Redesigning an antibody Fv against a Streptomyces putative peptidoglycan binding domain-containing protein

Target sequence: MAKGMVGSKVKEIQCLLNYNYDYTLALDSNFGGSTDTVVRAVQRCSGPNPDGQVGPQTWKYLDTPMSGCGH

Starting Fv, numbered sequentially along each chain: VH: QVQLKESGPGLVAPSQSLSITCTVSGLSLSSGSMNWVRQPPGKGLEWLGMIMRRGNEFYNSTLKSRLSISKDNSKSQIFLKMNSLQTIDDARYYCVRPEGPFRDLKYWGQGTLVTVSA VL: QAVVTQESALTTSPGETVTLTCRSSTGAVEDDQLANWVQEKPDHLFTGLIGATNNRMPGVPARFSGSLIGDKAALTITGAQTEDEAIYFCALADVRDTVFGGGTKLTVL

A model of the two together, with the target as the first chain:
């Protein structure tokens, strides 16, 4: 999943960012600029390349935040 | 109107523990995260850590072993505990409430001064 | 932990445009570092101005704006006012930490 995509998986990503990282993104199912920026912030903290692409490794850290990645 | 008020001991003896309470009004602790930040005299700001609305805690990596953050949602209070204080820990300690979708550091208390001396 | 560097002091005049900058020791500042700008006025009165690089926080005057300029985060005050005399801190996400710069003292004469 990446910027420009829409649908229920994008909403799930937004929900996980809000639930696990205390962001307050709109749950609009649109992978827009705000969602992209926050995904890349999570990637930077967690170790994946901060490219905004939600692959298996990024998805893992959306589900289970790495220790110390609460900002 | 969001208001944050820190309350701490003022003076702490070397090697003792610091406990500071932040009381929050205007927003619920269950609706967002809270941060602790300090400013040593004449110096810049240092982020200490945060507590999320669900209780997960995250700490400045250089201070993690000495810090503990907790909260009581029903009292609208968050707490900072720091162990093994030395004079390098002299600072004004602030609680900070984020706002907006990116947890931006909007609302600050006026801080409480902590001095480590015999 | 990264070192975040700001100008130590800048002087401007009422009505002028002034830009404060924020540099990271680890490389170019990126928008995923969620740059924040925070204002400190006497006595120890802190408030957030800008977050996520360019997001003006509620209640902040429109003369304050944030951006990335080259390799740095920037705070621009368009039409500075005497009440803008303050210390301005930037903060960047650095892996697992939030790291503040040393602050810029802005004088408005």
């Amino acid at each position: 999943m990446a910027k420009g995509m829409v649908g229920s998986k994008v909403k799930e990503i937004q929900c996980l960012l809000n639930y696990n990282y205390d962001y307050t993104l709109a749950l609009d199912s649109n992978f827009g600029g705000s969602t992209d920026t926050v995904v890349r912030a999570v990637q930077r903290c967690s170790g994946p390349n901060p490219d905004g692409q939600v692959g298996p490794q990024t998805w893992k850290y959306l589900d289970t935040p790495m220790s110390g990645c609460g900002h | 109107q969001v208001q944050l008020k820190e309350s701490g001991p003022g003076l702490v003896a070397p090697s003792q523990s610091l406990s500071i309470t932040c009381t929050v009004s205007g927003l619920s602790l269950s609706s967002g995260s809270m941060n602790w930040v300090r400013q040593p005299p004449g110096k810049g700001l240092e982020w200490l850590g945060m507590i999320m609305r669900r209780g997960n805690e995250f700490y400045n990596s250089t201070l993690k072993s000495r810090l503990s953050i907790s909260k009581d949602n029903s009292k609208s209070q968050i707490f900072l505990k720091m162990n093994s204080l030395q004079t390098i820990d002299d600072a004004r300690y602030y609680c900070v409430r984020p706002e907006g979708p990116f947890r931006d550091l909007k609302y600050w208390g006026q801080g409480t001064l902590v001095t480590v001396s015999a | 932990q990264a070192v975040v560097t700001q100008e130590s002091a800048l002087t401007t005049s009422p009505g002028e445009t002034v830009t404060l900058t924020c540099r990271s020791s680890t490389g170019a500042v990126e928008d995923d570092q969620l740059a924040n700008w925070v204002q400190e006025k006497p006595d120890h009165l802190f408030t957030g101005l800008i977050g996520a690089t360019n997001n003006r926080m509620p209640g902040v005057p429109a003369r304050f704006s944030g951006s990335l300029i080259g390799d740095k985060a920037a705070l621009t005050i368009t039409g500075a006012q005497t009440e803008d005399e303050a210390i301005y801190f930037c903060a960047l996400a650095d892996v697992r930490d939030t790291v503040f710069g040393g602050g810029t003292k802005l004088t408005v004469l």

All structures and binding outcomes here are computed, not measured. Residues marked heavy or light are the antibody's, and all others are the target's.

Step 1. The light chain takes alanine in place of Glu30, glutamate in place of Asp31, histidine in place of Gln33 and proline in place of Arg96. In CDR-L1, light Glu30 grazes Arg44, light Asp31 salt-bridges Arg40 and light Gln33 rests against Arg44. In CDR-L3, light Arg96 lies along Cys45, Met66 and Gly68 and hydrogen-bonds to the Ser67 backbone. The predicted call is much weaker binding than the starting baseline. No reliable pose emerges, though proline could hardly match arginine's reach.

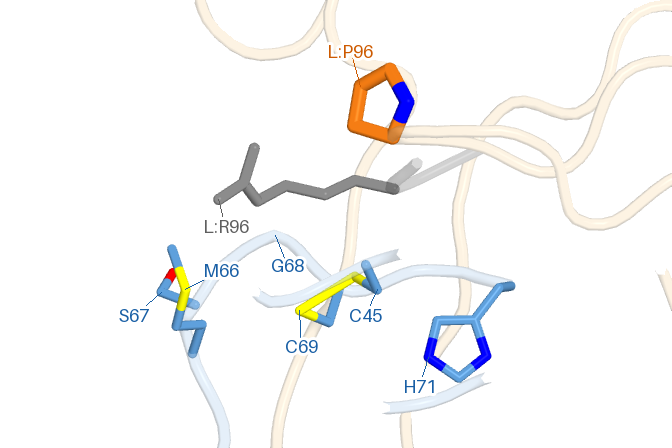
Proline in place of light Arg96 near Cys45, Met66 and Ser67, with old side chains gray, new ones orange and target residues blue. The close-ups each come from a single predicted structure, whose polar contacts are dashed; the text follows the consensus of the predictions, so the two can differ.

Step 2. Serine goes in place of heavy Phe102, which contacts Ser34 and Val38 from CDR-H3, and asparagine in place of light Arg96. The pair is expected to weaken binding greatly. The complex cannot be modelled with confidence; both replacements are shorter and polar, and probably leave target surface uncovered.

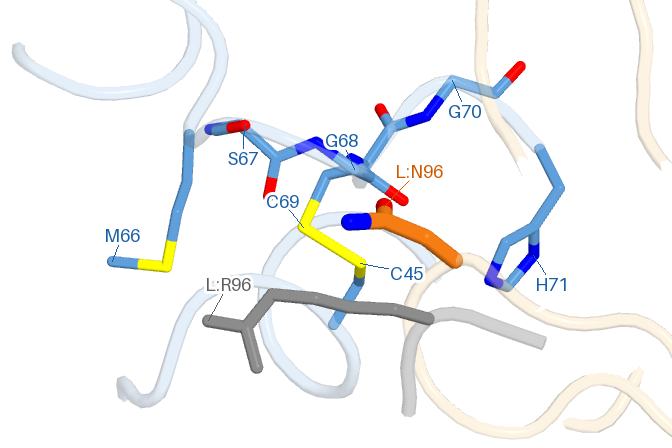
Asparagine in place of light Arg96, with Cys45, Met66 and Gly68.

Step 3. Here we have valine in place of heavy Met50, a CDR-H2 residue touching Gly70, and glycine in place of heavy Arg103. That arginine lies against Asp22 and Tyr23 and hydrogen-bonds to Tyr23 and the backbones of Tyr21 and Gly70. The modelled interface is plausibly less stable. Both new residues merely brush His71, and losing the arginine's network is the likelier cost.

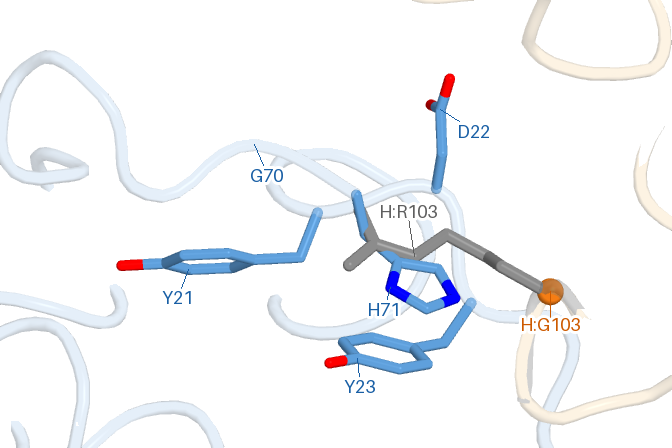
Glycine in place of heavy Arg103, with Tyr21, Asp22, Tyr23 and Gly70.

Step 4. The changes are phenylalanine in place of light Leu34, which touches Tyr23 and Ala41, and tryptophan in place of light Arg96, beside Cys45 and Met66. Predicted affinity seems far higher, and this becomes the baseline. Light Phe34 covers Thr37, Val38 and Ala41 on a target helix, while light Trp96 meets Tyr21, Gly68 and Cys69 and hydrogen-bonds to the Met66 backbone. Aromatic rings probably suit these largely nonpolar surfaces, though neither change is tested alone.

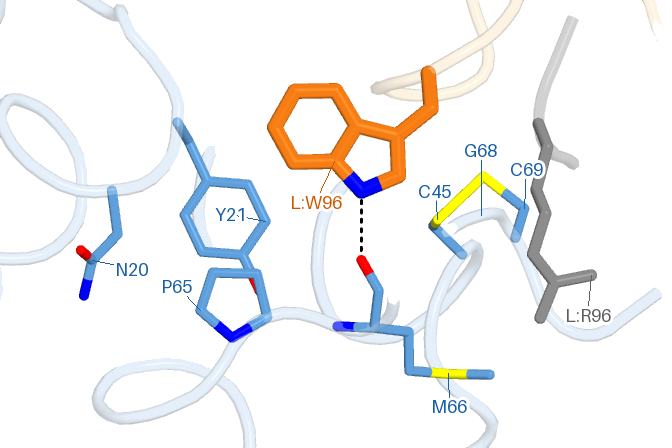
Tryptophan in place of light Arg96, with Tyr21, Met66, Gly68 and Cys69.

Step 5. This variant has glutamine in place of heavy Arg53, asparagine in place of heavy Arg103, isoleucine in place of light Glu30 and alanine in place of light Asp31. Heavy Arg53 salt-bridges Asp22 and hydrogen-bonds to the Asn18 and Tyr23 backbones; heavy Arg103 also flanks Asp22, and the light residues face Arg44 and Arg40. The prediction is sharply reduced binding. The pose is uncertain, but stripping both positive charges from around Asp22 is a reasonable suspect.

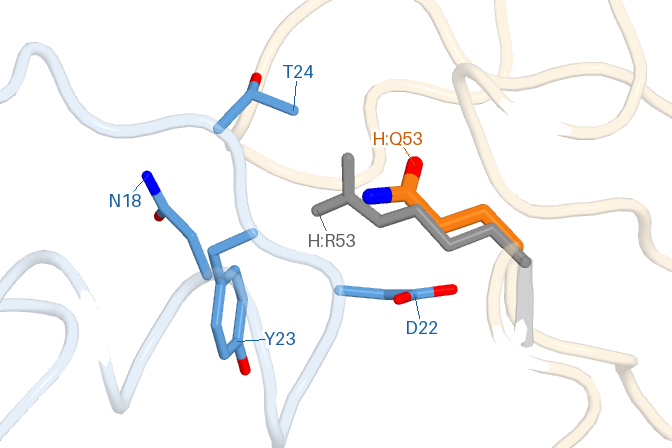
Glutamine in place of heavy Arg53, with Asn18, Asp22 and Tyr23.

Step 6. Threonine goes in place of heavy Met52, methionine in place of heavy Arg54, arginine in place of heavy Gly100 and proline in place of light Phe34. The old heavy residues respectively cover Asn20 through Asp22, hydrogen-bond to Tyr19 and Asn20, and make a backbone bond to Thr24; light Phe34 covers the helix. Binding is expected to fall steeply. With several contact points altered and no dependable pose, the cause stays open.

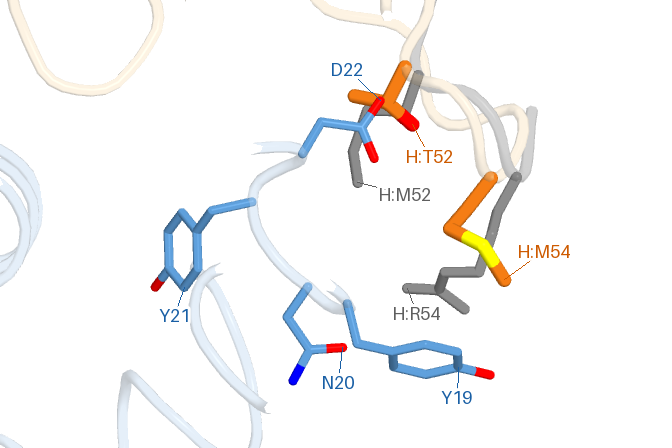
Threonine in place of heavy Met52 and methionine in place of heavy Arg54, with Tyr19 through Asp22.

Step 7. Next come tyrosine in place of heavy Phe58, now against Ser67, and glutamate in place of light Asp31, the partner of Arg40. The computed interface is plausibly as stable as before, and the baseline stays. Tyrosine keeps the Ser67 contact, while glutamate only skims Thr37. Arg40 loses its bridges to both light 31 and light Asp32, suggesting they are dispensable.

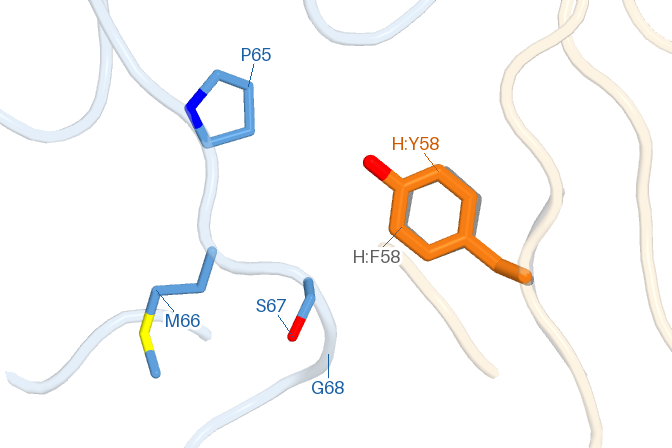
Tyrosine in place of heavy Phe58, with Met66, Ser67 and Gly68.

Step 8. We have valine in place of heavy Ser33, asparagine in place of heavy Arg53, tyrosine in place of light Asp31 and serine in place of light Asp32. The heavy pair contacts Asp22, both aspartates bridge Arg40, and light Asp32 also bridges Arg44. Seemingly, predicted affinity is far below the baseline's. No trustworthy pose results, perhaps because charge pairing disappears on both chains at once.

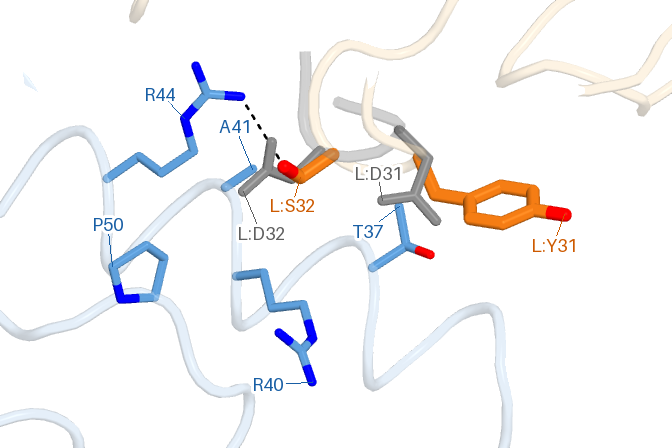
Serine in place of light Asp32 and tyrosine in place of light Asp31, with Arg40 and Arg44.

Step 9. Glutamate goes in place of heavy Pro101, which touches Leu25 and shares a backbone hydrogen bond with Thr24, and serine in place of light Asp97, which has no lasting contact. The predicted call is essentially unchanged binding, so neither is kept. Glutamate preserves those contacts and adds hydrogen bonds to Thr24, Ala26 and Ser34, while serine stays unengaged. The new bonds may only repay the cost of taking a carboxylate out of water.

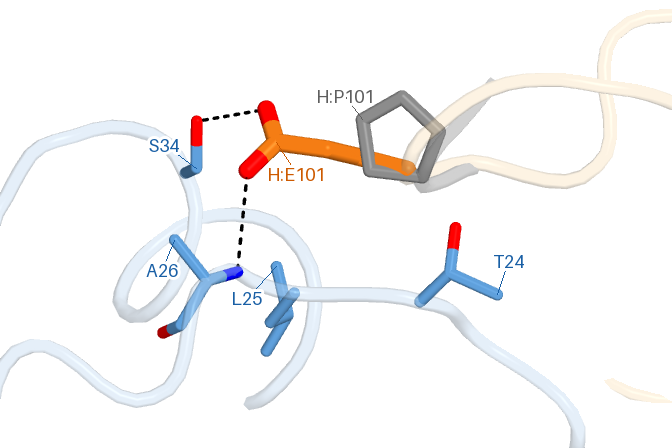
Glutamate in place of heavy Pro101, with Thr24, Leu25, Ala26 and Ser34.

Step 10. Glutamate in place of heavy Pro101 now accompanies methionine in place of light Asp94, which touches Cys69 and hydrogen-bonds to His71. This is expected to leave binding about as is, and the baseline stands. Glutamate again bonds to Thr24 and Ser34, and methionine keeps only Cys69, so the His71 bond appears to matter little.

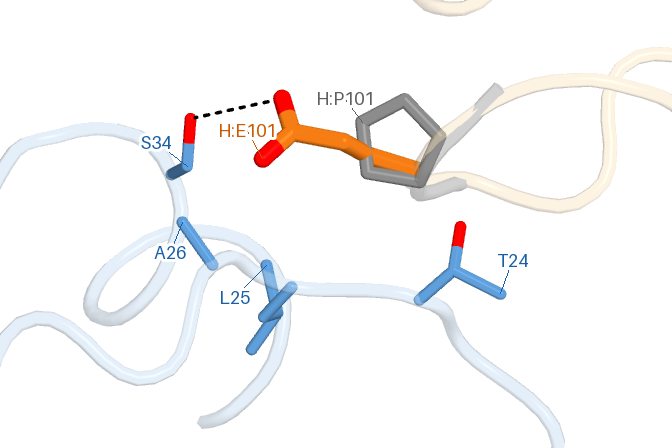
Glutamate in place of heavy Pro101, with Thr24 and Ser34.

Step 11. The changes are leucine in place of heavy Arg103, which bonds to the Tyr21 backbone, and tyrosine in place of light Val95, which nestles among Tyr21, Ala41, Val42 and Cys45. The modelled interface is plausibly far less stable. Leucine retains only Tyr23, tyrosine finds no persistent partner, and heavy Ser33 leaves Asp22. The ring may be too large for valine's niche, and leucine cannot supply the arginine's hydrogen bond.

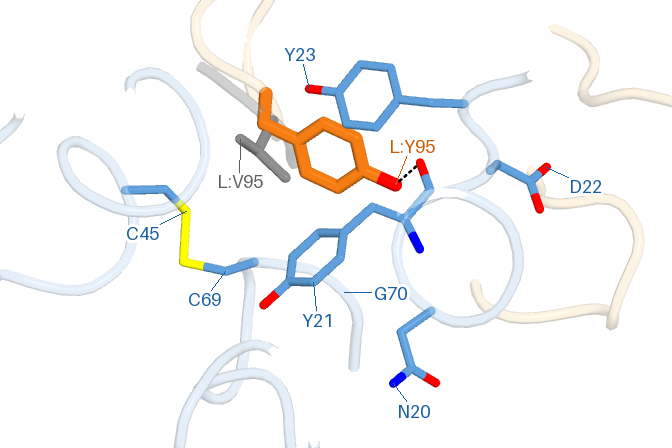
Tyrosine in place of light Val95, with Tyr21, Tyr23 and Cys45.

Step 12. Valine goes in place of heavy Pro101, beside Thr24 and Leu25, and glutamine in place of light Phe34, over Thr37, Val38 and Ala41. Predicted affinity looks much lower. There is no credible pose to inspect, but a polar amide seems a poor cover for that helical patch.

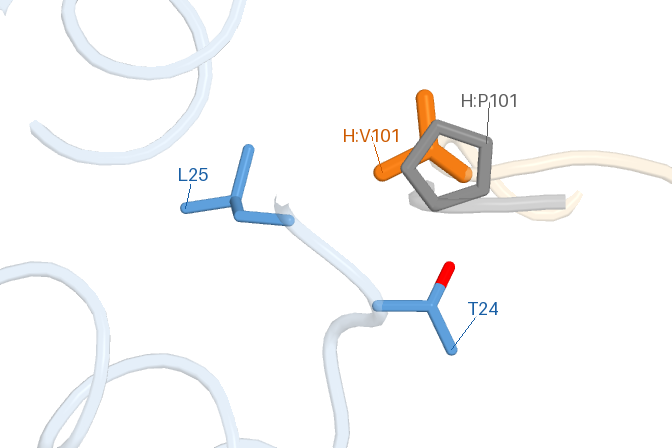
Valine in place of heavy Pro101, with Thr24 and Leu25.

Step 13. This step puts isoleucine in place of heavy Ser33, tyrosine in place of heavy Arg54, tyrosine in place of light Asp31 and serine in place of light Asp94. The originals contact, in order, Asp22, Tyr19 and Asn20, Arg40, and Cys69 and His71. The prediction is greatly reduced binding. The pose is unresolved; crowding beside Asp22 and loss of the arginine's hydrogen bonds are both possible causes.

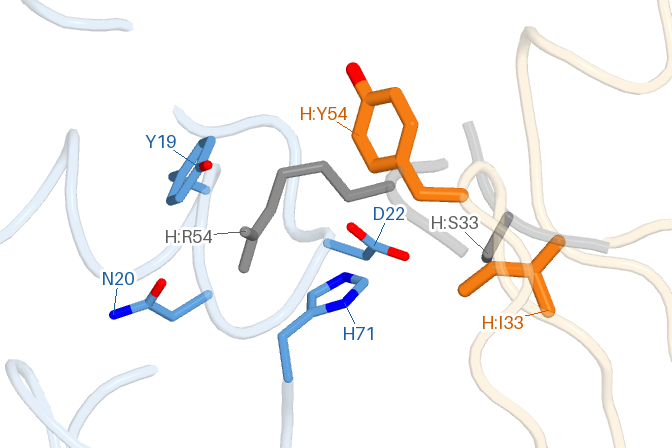
Tyrosine in place of heavy Arg54 and isoleucine in place of heavy Ser33, with Tyr19, Asn20 and Asp22.

Step 14. The heavy chain takes aspartate in place of Gly32, tyrosine in place of Phe58, methionine in place of Phe102 and alanine in place of Arg103. These respectively graze Asp22, touch Ser67, cover Ser34 and Val38, and engage Tyr21 through Tyr23. The set is expected to weaken binding severely. Methionine keeps phenylalanine's partners and tyrosine shifts to Gly68, but alanine touches only His71. Removing a positive charge near Asp22 while adding a negative one probably hurts.

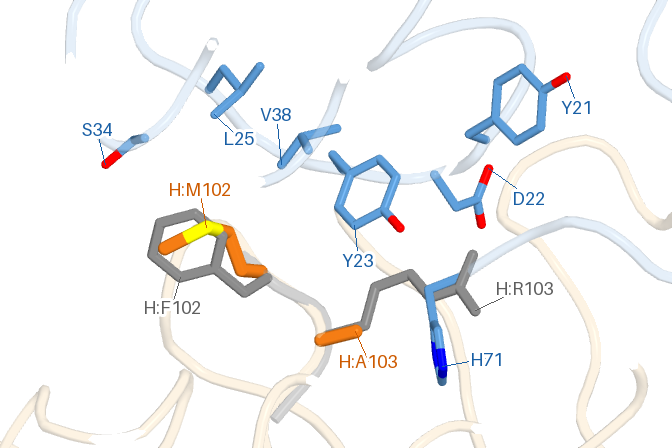
Methionine in place of heavy Phe102 and alanine in place of heavy Arg103, with Asp22, Tyr23, Ser34 and Val38.

Step 15. Aspartate goes in place of heavy Pro101, next to Thr24 and Leu25, and tyrosine in place of light Asp31, opposite Arg40. The computed interface is plausibly much less stable, and no firm pose is found. Every variant with this tyrosine fares badly, although aspartate, shorter than the tolerated glutamate, could also be responsible.

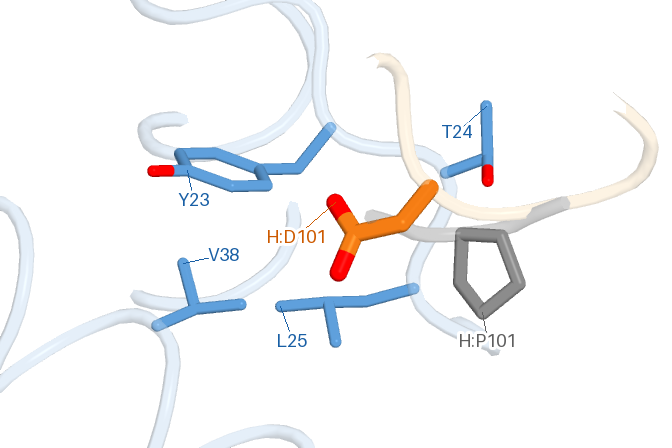
Aspartate in place of heavy Pro101, with Thr24 and Leu25.

Step 16. We have glutamate in place of heavy Pro101, glutamate in place of light Asp31, glycine in place of light Asp94 and leucine in place of light Trp96. The first three originals meet Thr24 and Leu25, Arg40, and Cys69 and His71; tryptophan touches Tyr21, Gly68 and Cys69 and bonds to Met66. Seemingly, predicted affinity is higher, and all four are carried forward. Leucine gives up the Met66 bond but keeps the other partners and adds Cys45. Glycine brushes Tyr23, which light Phe34 and Val95 now also reach. Heavy Glu101 holds Thr24, while the Arg40 bridges go. Both glutamates appeared in neutral variants, so closer CDR-L3 packing is the likelier explanation.

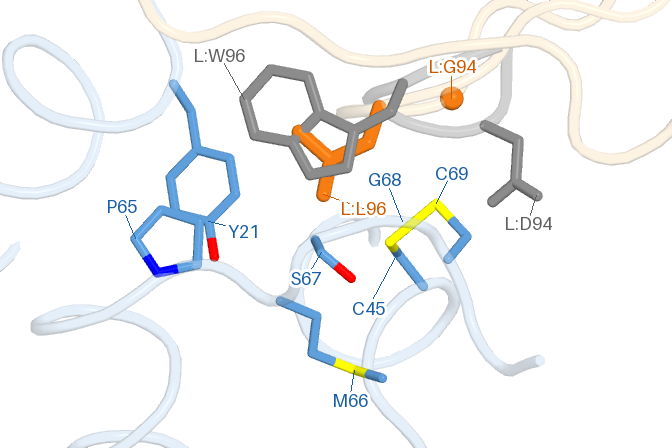
Leucine in place of light Trp96 and glycine in place of light Asp94, with Tyr21, Cys45, Gly68 and Cys69.

The best design combines steps 4 and 16, carrying heavy Glu101 and light Glu31, Phe34, Gly94 and Leu96. Its interface is modelled with confidence, and its predicted binding is far better than the start's.

Final sequence: VH: QVQLKESGPGLVAPSQSLSITCTVSGLSLSSGSMNWVRQPPGKGLEWLGMIMRRGNEFYNSTLKSRLSISKDNSKSQIFLKMNSLQTIDDARYYCVRPEGEFRDLKYWGQGTLVTVSA VL: QAVVTQESALTTSPGETVTLTCRSSTGAVEEDQFANWVQEKPDHLFTGLIGATNNRMPGVPARFSGSLIGDKAALTITGAQTEDEAIYFCALAGVLDTVFGGGTKLTVL

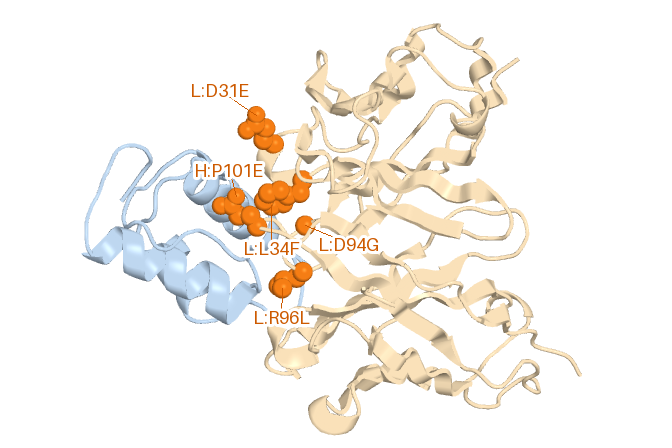
The final complex, target pale blue and antibody pale orange, with side chains that differ from the start as orange spheres.

The predictions favor a polar grip from the heavy chain and nonpolar packing from the light, though grouped changes leave individual contributions inferred. Around Asn18 through Tyr23, they favor arginines at heavy 53, 54 and 103, with a small heavy Ser33 beside Asp22. Heavy Gly100 and either proline or glutamate at heavy 101 hold Thr24 by backbone bonds, and heavy Phe102 covers Val38.

On the light chain, they favor phenylalanine at 34 over the helix, compact valine at 95, a sizeable hydrophobic residue such as leucine at 96, and Asp32 paired with Arg44. Bonds to Arg40 and His71 look optional. The changes to avoid, on these predictions, are removing the heavy arginines, putting tyrosine at light 31 or 95, and putting proline or a polar amide at light 34 or 96.